# Fitting a nanobody to a sigma factor domain protein

The site posed a problem of mixed chemistry: nonpolar patches on the target's helices lay among glutamates and a lysine, so a binder had to cover greasy surface while accommodating charge. The target was a Sphingobacterium protein containing an RNA polymerase sigma factor 70 region 4 type 2 domain. All complexes were modeled, and all binding outcomes were predicted from them rather than measured.

Target: MKDDLKYVEILCLGHEAGLQYFIAQFGEPLHFFAYKITKNREVSEEIVSESFCKLWQRKEKMETYEMVRSFLFSVTRNACYDHMGSAYQKKISLSHNDWTSIEGKEGDMLGQIIYIELIKQIIQELEKLPKKQAEIFRLSYIEGLDTEEICRVLNTTANNVYFAKSKVLNVLRQNLSKKDMGLYLTLIAWMLPLD

Starting nanobody: EVQLVESGGGLVEAGGSLRLSCVASGLTFSDYNMAWFRQVPGQEREFVSHIRWFGSTTYYADSVKGRFTISRDNAKNAMYLQMNELKPDDTAVYYCAATKGSGYLRGMAMAYQFWGQGTQVTVSS

A model of the two together, with the target as the first chain:
């Protein structure tokens, strides 16, 4: 559980095991974050992959877990907004910029912690579920496939898709509400009206 | 002990075709996303293609799109790469790779847990 400090040191010393650890910790959360902005799976993977390449180039400067997290989040977010263009950035700044502001250097640290922690908890709970049910959830909520697409990809039925999504959401609600009310409320806001 | 063994490499003229195979042992093959990478001496490994554990979703590097086709047969614990319209630039050692989990960072070599020893593909002018 407290491996974070160990792997920051391993990363800083230039060992690949350090980078592999942070890929395992942040790869899916960062991809999820990038996809919510870009709406494009391939672009999001490229952005996240480049973010880890940039981390590797600066590994000797990383002194804390929080530095690594903030670096990865910032370069990923900036690359997403650069992809979307200046008109998109200006539109966000004028309408919904309280939590999505581009100028949030250090000022959005609590939001980063809550969001990263929520995605980590979701991933941890998915690992406990039957593989097909977990993949239905990922395809639907992370990759944005509709029910017909999921049925084709996994060779399953619409009833199975709806049942699996409902079952996974109920498990997530129960487990998150027991652990942290803030994460539970964030999940509700993020996934509703999503069902 | 996990082993990934590639085969099917060789010498072929430009415009020709080859089919690579990767046979896996020591793991539950149907749980793993599989990929092909290639490497020219003195360069880092380059992503070629990826196939999800459920088999129906595939990804390709732009340089091979339309020419290469990845497939898998979970009953045989095997993955394949059909390479058509080969170019001299395709000359490399081709590696089979496997990783468990989401596969979201499919283009990063460091995201893969297991690797084969490689098979040489040489495309002559």
């Amino acid at each position: 559980m407290k491996d974070d400090l160990k792997y920051v040191e391993i990363l800083c010393l230039g060992h690949e095991a350090g980078l592999q650890y942070f890929i395992a910790q942040f790869g899916e959360p960062l991809h999820f974050f990038a996809y919510k902005i870009t709406k494009n799976r391939e672009v999001s993977e490229e952005i996240v992959s480049e973010s880890f390449c940039k981390l590797w180039q600066r590994k000797e400067k990383m002194e804390t877990y929080e530095m690594v997290r903030s670096f990865l989040f910032s370069v990923t977010r900036n690359a997403c907004y650069d992809h979307m263009g200046s008109a998109y950035q200006k539109k966000i700044s004028l309408s919904h910029n309280d939590w999505t502001s581009i100028e949030g250097k250090e000022g959005d640290m609590l939001g980063q912690i809550i969001y990263i922690e929520l995605i980590k908890q979701i991933i941890q709970e998915l690992e406990k579920l039957p593989k097909k049910q977990a993949e239905i959830f990922r395809l639907s909520y992370i990759e944005g496939l509709d029910t017909e697409e999921i049925c084709r990809v996994l060779n399953t039925t619409a009833n199975n898709v709806y049942f699996a999504k409902s079952k996974v959401l109920n498990v997530l609600r129960q487990n998150l509400s027991k652990k942290d009310m803030g994460l539970y409320l964030t999940l509700i806001a993020w996934m509703l009206p999503l069902d | 002990e996990v082993q990934l063994v590639e085969s099917g490499g060789g010498l072929v003229e430009a415009g020709g075709s080859l089919r690579l195979s990767c046979v896996a042992s020591g793991l539950t093959f149907s749980d793993y996303n599989m990929a092909w990478f290639r490497q020219v001496p003195g360069q880092e490994r380059e992503f070629v293609s990826h196939i999800r554990w459920f088999g129906s979703t595939t990804y390709y590097a732009d340089s091979v799109k339309g020419r290469f086709t990845i497939s898998r047969d979970n009953a045989k614990n095997a993955m394949y790469l059909q390479m058509n319209e080969l170019k001299p630039d395709d000359t490399a050692v081709y590696y089979c790779a496997a990783t468990k989990g989401s596969g979201y960072l499919r283009g990063m070599a460091m995201a893969y847990q297991f690797w084969g020893q490689g098979t040489q593909v040489t495309v002559s002018s």

Numbering ran sequentially along each chain, without an antibody scheme. Mutations were always in the binder, and each round began from the working design, the best so far.

## CDR2 and CDR3 across the site

Round 1 made Y59→L/S102→A/G107→A. Y59 had grazed target E42 and E143, S102 had hydrogen-bonded to target E28, and the G107 backbone to target E45. Predicted binding was essentially unchanged, and the working design stayed. A102 still touched E28, while L59 and A107 had no stable partner, suggesting that the lost hydrogen bonds were dispensable.

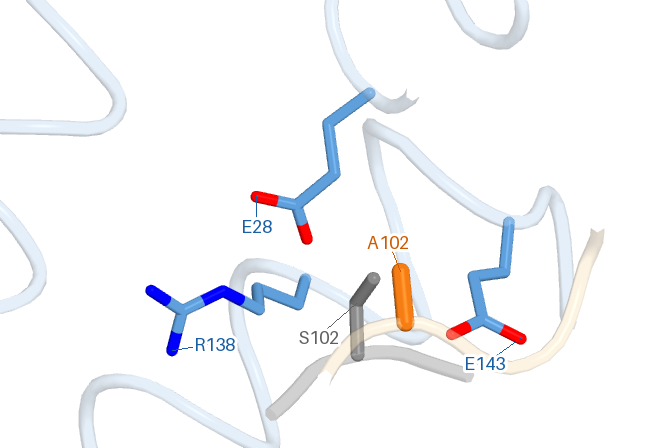
S102→A near target E28, R138 and E143, with the old side chain gray, the new one orange and target residues blue. In every panel, a dashed line is a polar contact in that particular model; the text follows the consensus of the predictions, so the two can differ.

Round 2 tried Y59→P/S102→R at two of the same positions, beside target E42, E143 and E28. Predicted affinity fell, and the pair was dropped. The complex could not be modeled reliably. Proline may have distorted the backbone, or arginine may have been too bulky despite the nearby acids.

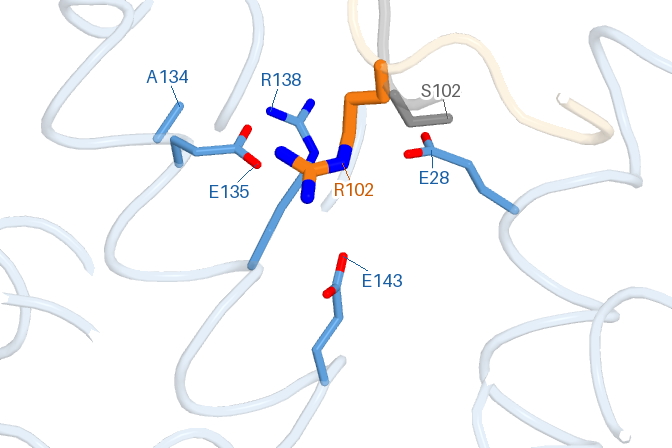
S102→R, laid onto the earlier design's pose, with target E28, E135, R138 and E143.

Round 3 combined F54→L/L105→K/M110→I. F54 had rested on target E135, V153 and L154, L105 on target V48 and F52, and M110 on target E16, L19 and Q20. The set was predicted to impair binding and was discarded. No dependable binding geometry emerged, though a charged lysine plausibly suited the nonpolar patch poorly.

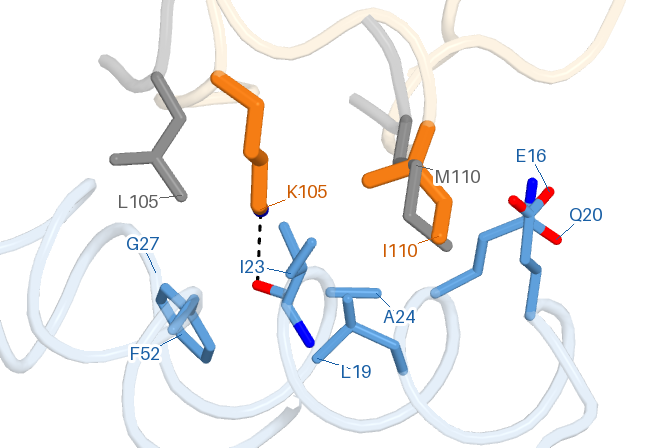
L105→K/M110→I with target E16, L19, Q20, I23 and F52.

Round 4 revisited the residues against target V153/L154 and V48/F52 with F54→M/L105→Y. Predicted binding was weaker, so neither was kept. Placement was again uncertain. Both patches may have required a particular shape, but the mutations could not be judged separately.

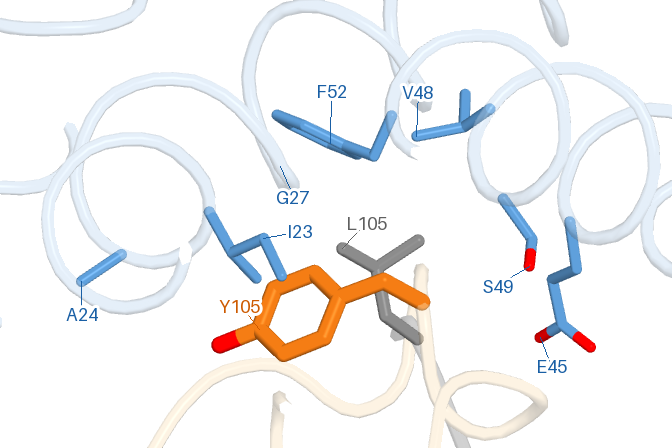
L105→Y with target I23, V48, S49 and F52.

## The contacts at target V153 and K131

Round 5 made T57→L, where threonine had only brushed target V153. Predicted affinity rose, and this became the working design. L57 settled against V153 and binder F54 gained target L139, although binder S102 lost its hydrogen bond to target E28. Leucine probably covered this hydrophobic patch better than the short, polar threonine.

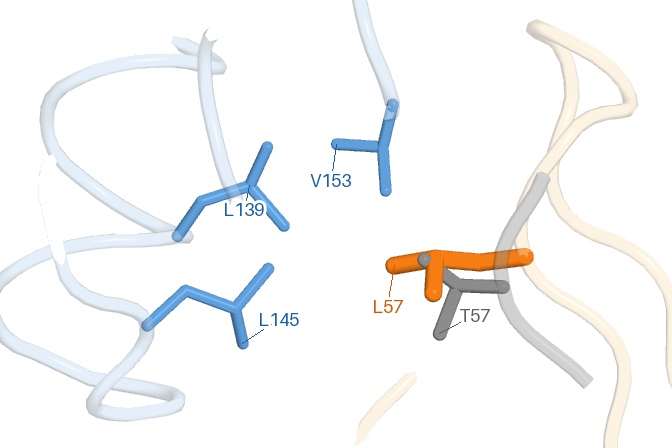
T57→L with target L139, L145 and V153.

Round 6 tested S30→W/D31→E in CDR1. S30 had lain at the edge of target K131, and D31 had formed a salt bridge with it. The pair was predicted to diminish binding and was set aside. Both new residues touched K131, E31 adding a backbone hydrogen bond, but the salt bridge was gone. The longer acid may have placed its charge less well.

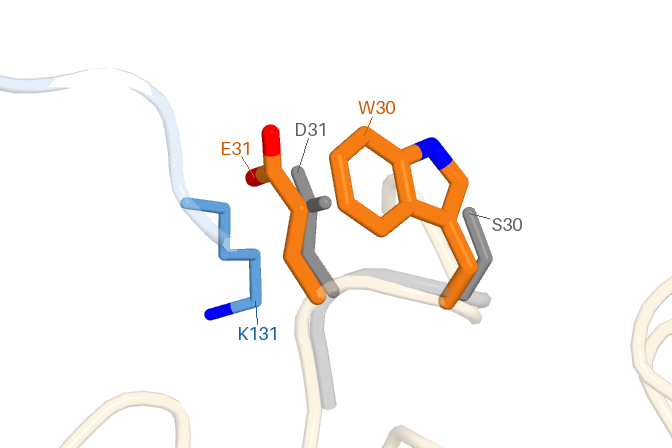
S30→W/D31→E with target K131.

## CDR3 along target E28 and H31, and its flanks

Round 7 made Y104→F. The tyrosine had hydrogen-bonded to target E28 and touched target H31, I142 and E143. Predicted binding weakened, leaving the working design as it was. F104 lay against target G27, E28, H31 and E45, and binder L57 lost target V153. Without the hydroxyl, the ring apparently shifted and gained too little in return.

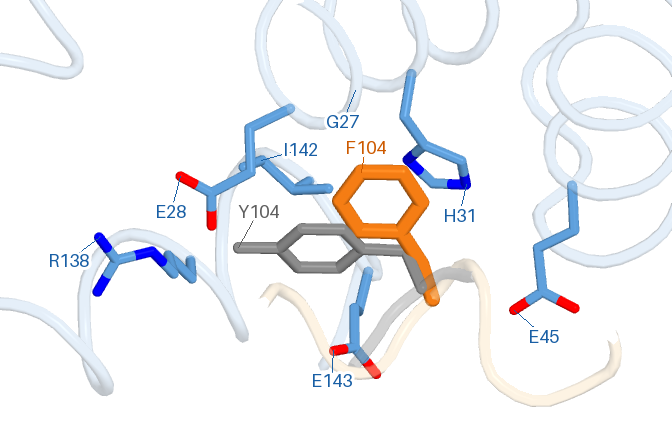
Y104→F with target G27, E28, H31, E45, I142 and E143.

Round 8 made G101→Y/Y104→F, replacing a glycine with no lasting target contact and the same tyrosine bonded to target E28. This pair was predicted to boost binding and became the working design. Y101 covered target I23 and A24, F104 now also reached target V48 and E143, and binder L105 gained target I23, S49 and F52. Since Y104→F alone had been predicted to be harmful, G101→Y made the difference, probably by covering unused nonpolar surface.

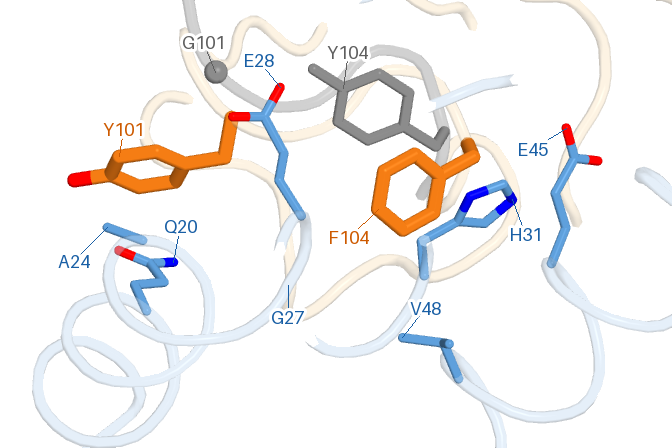
G101→Y/Y104→F with target A24, G27, E28, H31, E45 and V48.

Round 9 tried S56→A/F104→Y/M110→V. S56 had hydrogen-bonded to the backbone of target V153, F104 had spanned target G27, E28, H31, E45, V48 and E143, and M110 had touched target E16, L19 and W56. Predicted affinity fell sharply, and the set was rejected. A56 could not make the hydrogen bond, Y104 lost E28 and E143, and the shorter V110 missed W56. Any of these losses might have contributed.

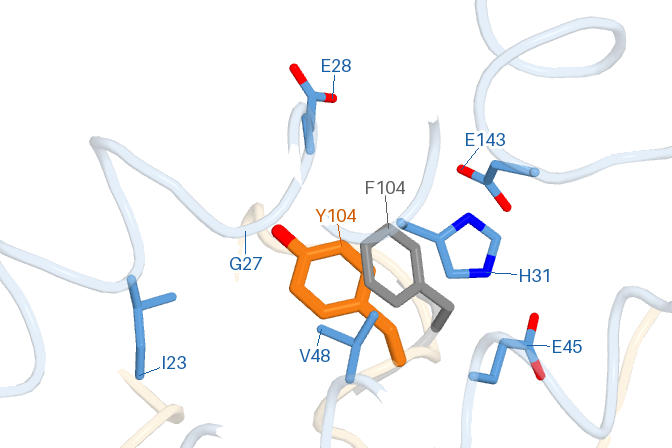
F104→Y with target G27, E28, H31, E45, V48 and E143.

Round 10 introduced L57→F/S102→T. L57 had sat against target V153, while S102 had skimmed target G27 and E28. The pair was predicted to be harmful and went no further. T102 touched E28, but F57 left V153 and merely grazed target R41. The ring may have been too large for leucine's place.

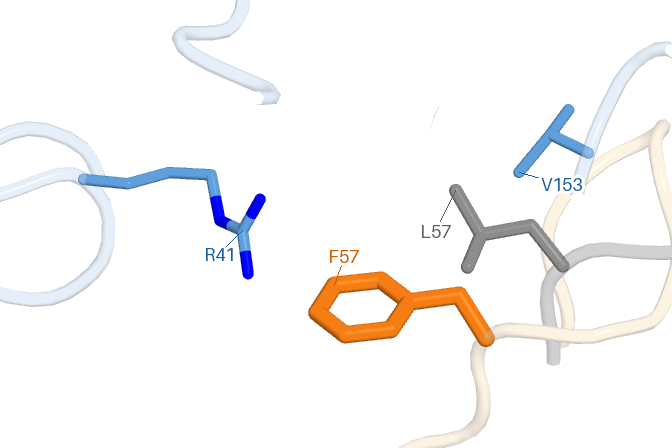
L57→F with target R41 and V153.

Round 11 made F104→H, replacing the ring that stretched from target G27 and V48 to E143. Predicted binding was much weaker, so phenylalanine stayed. H104 retained target E28, H31 and E45 but lost G27, V48 and E143. The smaller, more polar ring probably gave up nonpolar contact without gaining a salt bridge in exchange.

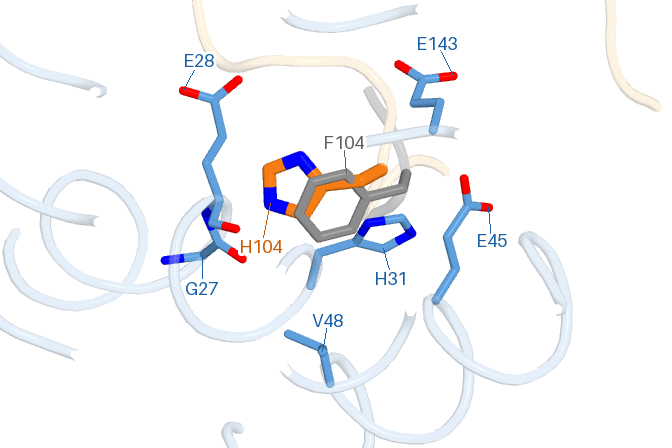
F104→H with target G27, E28, H31, E45, V48 and E143.

Round 12 paired Y101→L/F104→D, replacing the rings over target I23/A24 and target E28/H31. The pair was predicted to be harmless but offered no gain, and was not adopted. L101 kept I23 and A24. D104 formed a salt bridge with target R41, though it also approached the like charge of target E143. That bridge, with a restored hydrogen bond from binder S102 to E28, may have offset the missing ring.

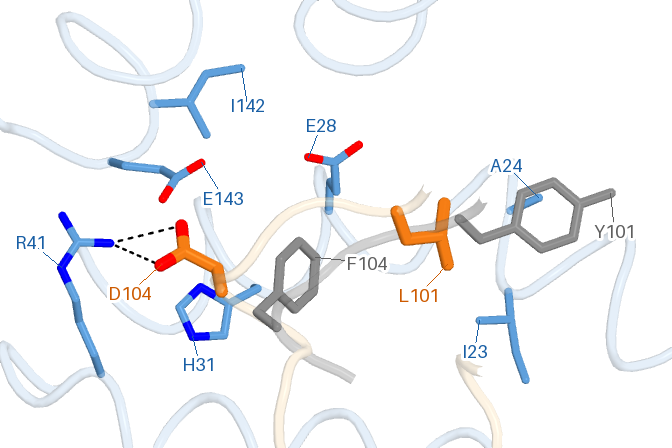
Y101→L/F104→D with target I23, A24, H31, R41 and E143.

## Polar anchors and neighboring side chains

Round 13 combined S56→N/S102→A/R106→K. S56 had bonded to the target V153 backbone, S102 had lightly touched target G27 and E28, and R106 had formed a salt bridge with target E45. Predicted binding was stronger, and all three entered the working design. N56 preserved the hydrogen bond, A102 brushed target I23, and K106 kept the bridge while also lying against E45. These small contact changes did not clearly explain the gain or single out a mutation.

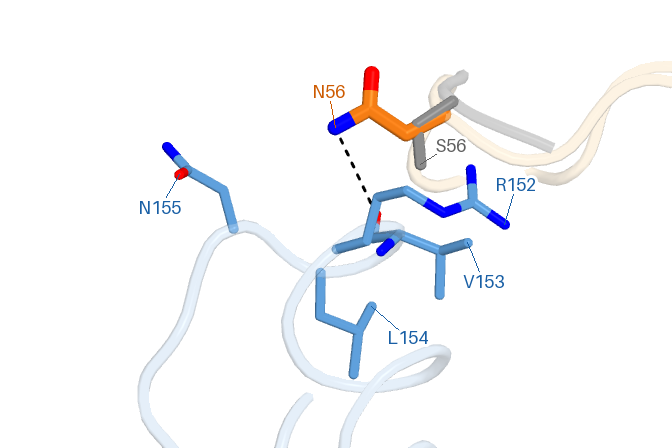
S56→N with target R152, V153, L154 and N155.

Round 14 made R52→Y/F104→S/M108→Y. R52 had formed a salt bridge with target E143, F104 had covered target G27, E28, H31 and V48, and M108 had touched target I23 and F52. The set was predicted to impair binding severely and was dropped. Y52 offered E143 only a hydrogen bond, and S104 kept H31 and bonded to E143 through its backbone. Y108 added target L19, S49 and C53, but the lost charge pair and ring may have outweighed this.

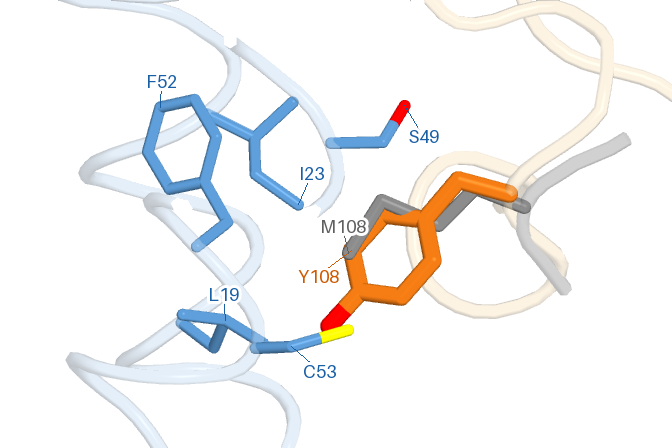
M108→Y with target L19, I23, S49, F52 and C53.

Round 15 tested S30→G/F104→Y. The S30 backbone had bonded to target K131, and F104 had lain across target G27, E28, H31 and V48. Predicted affinity declined, and the working design stood. G30 kept its bond, while Y104 hydrogen-bonded to the backbone at G27 and E28 and reached target E143 but left V48. That trade may have been unfavorable, or glycine may have loosened CDR1.

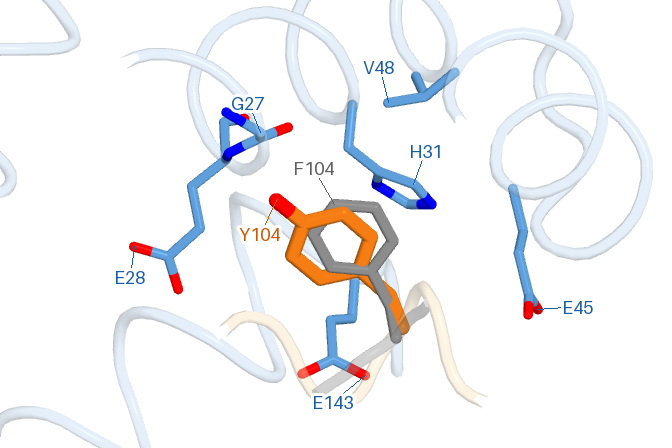
F104→Y with target G27, E28, H31, V48 and E143.

## What the target wanted from a binder

The best design came from round 13 and carried S56→N/T57→L/G101→Y/S102→A/Y104→F/R106→K. Its interface was modeled with confidence, and its predicted binding was far stronger than that of the starting nanobody.

Final nanobody: EVQLVESGGGLVEAGGSLRLSCVASGLTFSDYNMAWFRQVPGQEREFVSHIRWFGNLTYYADSVKGRFTISRDNAKNAMYLQMNELKPDDTAVYYCAATKYAGFLKGMAMAYQFWGQGTQVTVSS

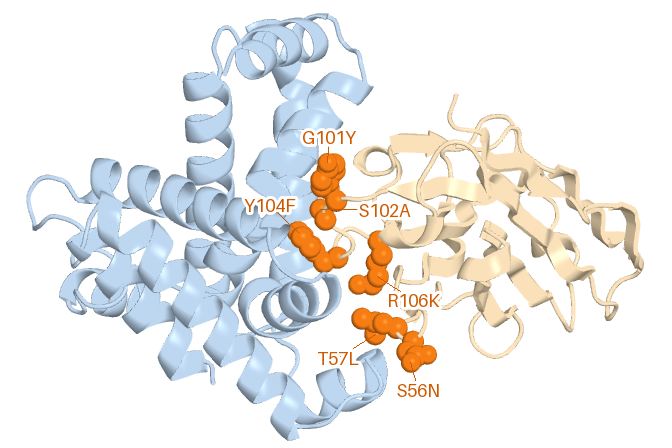
The final complex, with the target pale blue, the binder pale orange and side chains differing from the start as orange spheres.

The predictions favored hydrophobic coverage held between charged anchors. Binder F54 and L57 covered the patch around target V153, with N56 bonding to its backbone. In CDR3, a sizable side chain at 101, tyrosine or possibly leucine, covered target A24, while L105, M108 and M110 met the surface around target V48, F52, I23 and L19. Position 104 did best as phenylalanine once Y101 was present, although aspartate was tolerated alongside L101. The anchors were binder D31 to target K131, binder R52 to target E143, and binder K106 to target E45.

The clearest substitution to avoid was histidine at 104, along with phenylalanine there while 101 remained glycine. The predictions also disfavored combinations that removed salt bridges, placed lysine or tyrosine at 105, or put an aromatic ring at 57, though none of those changes was tested alone.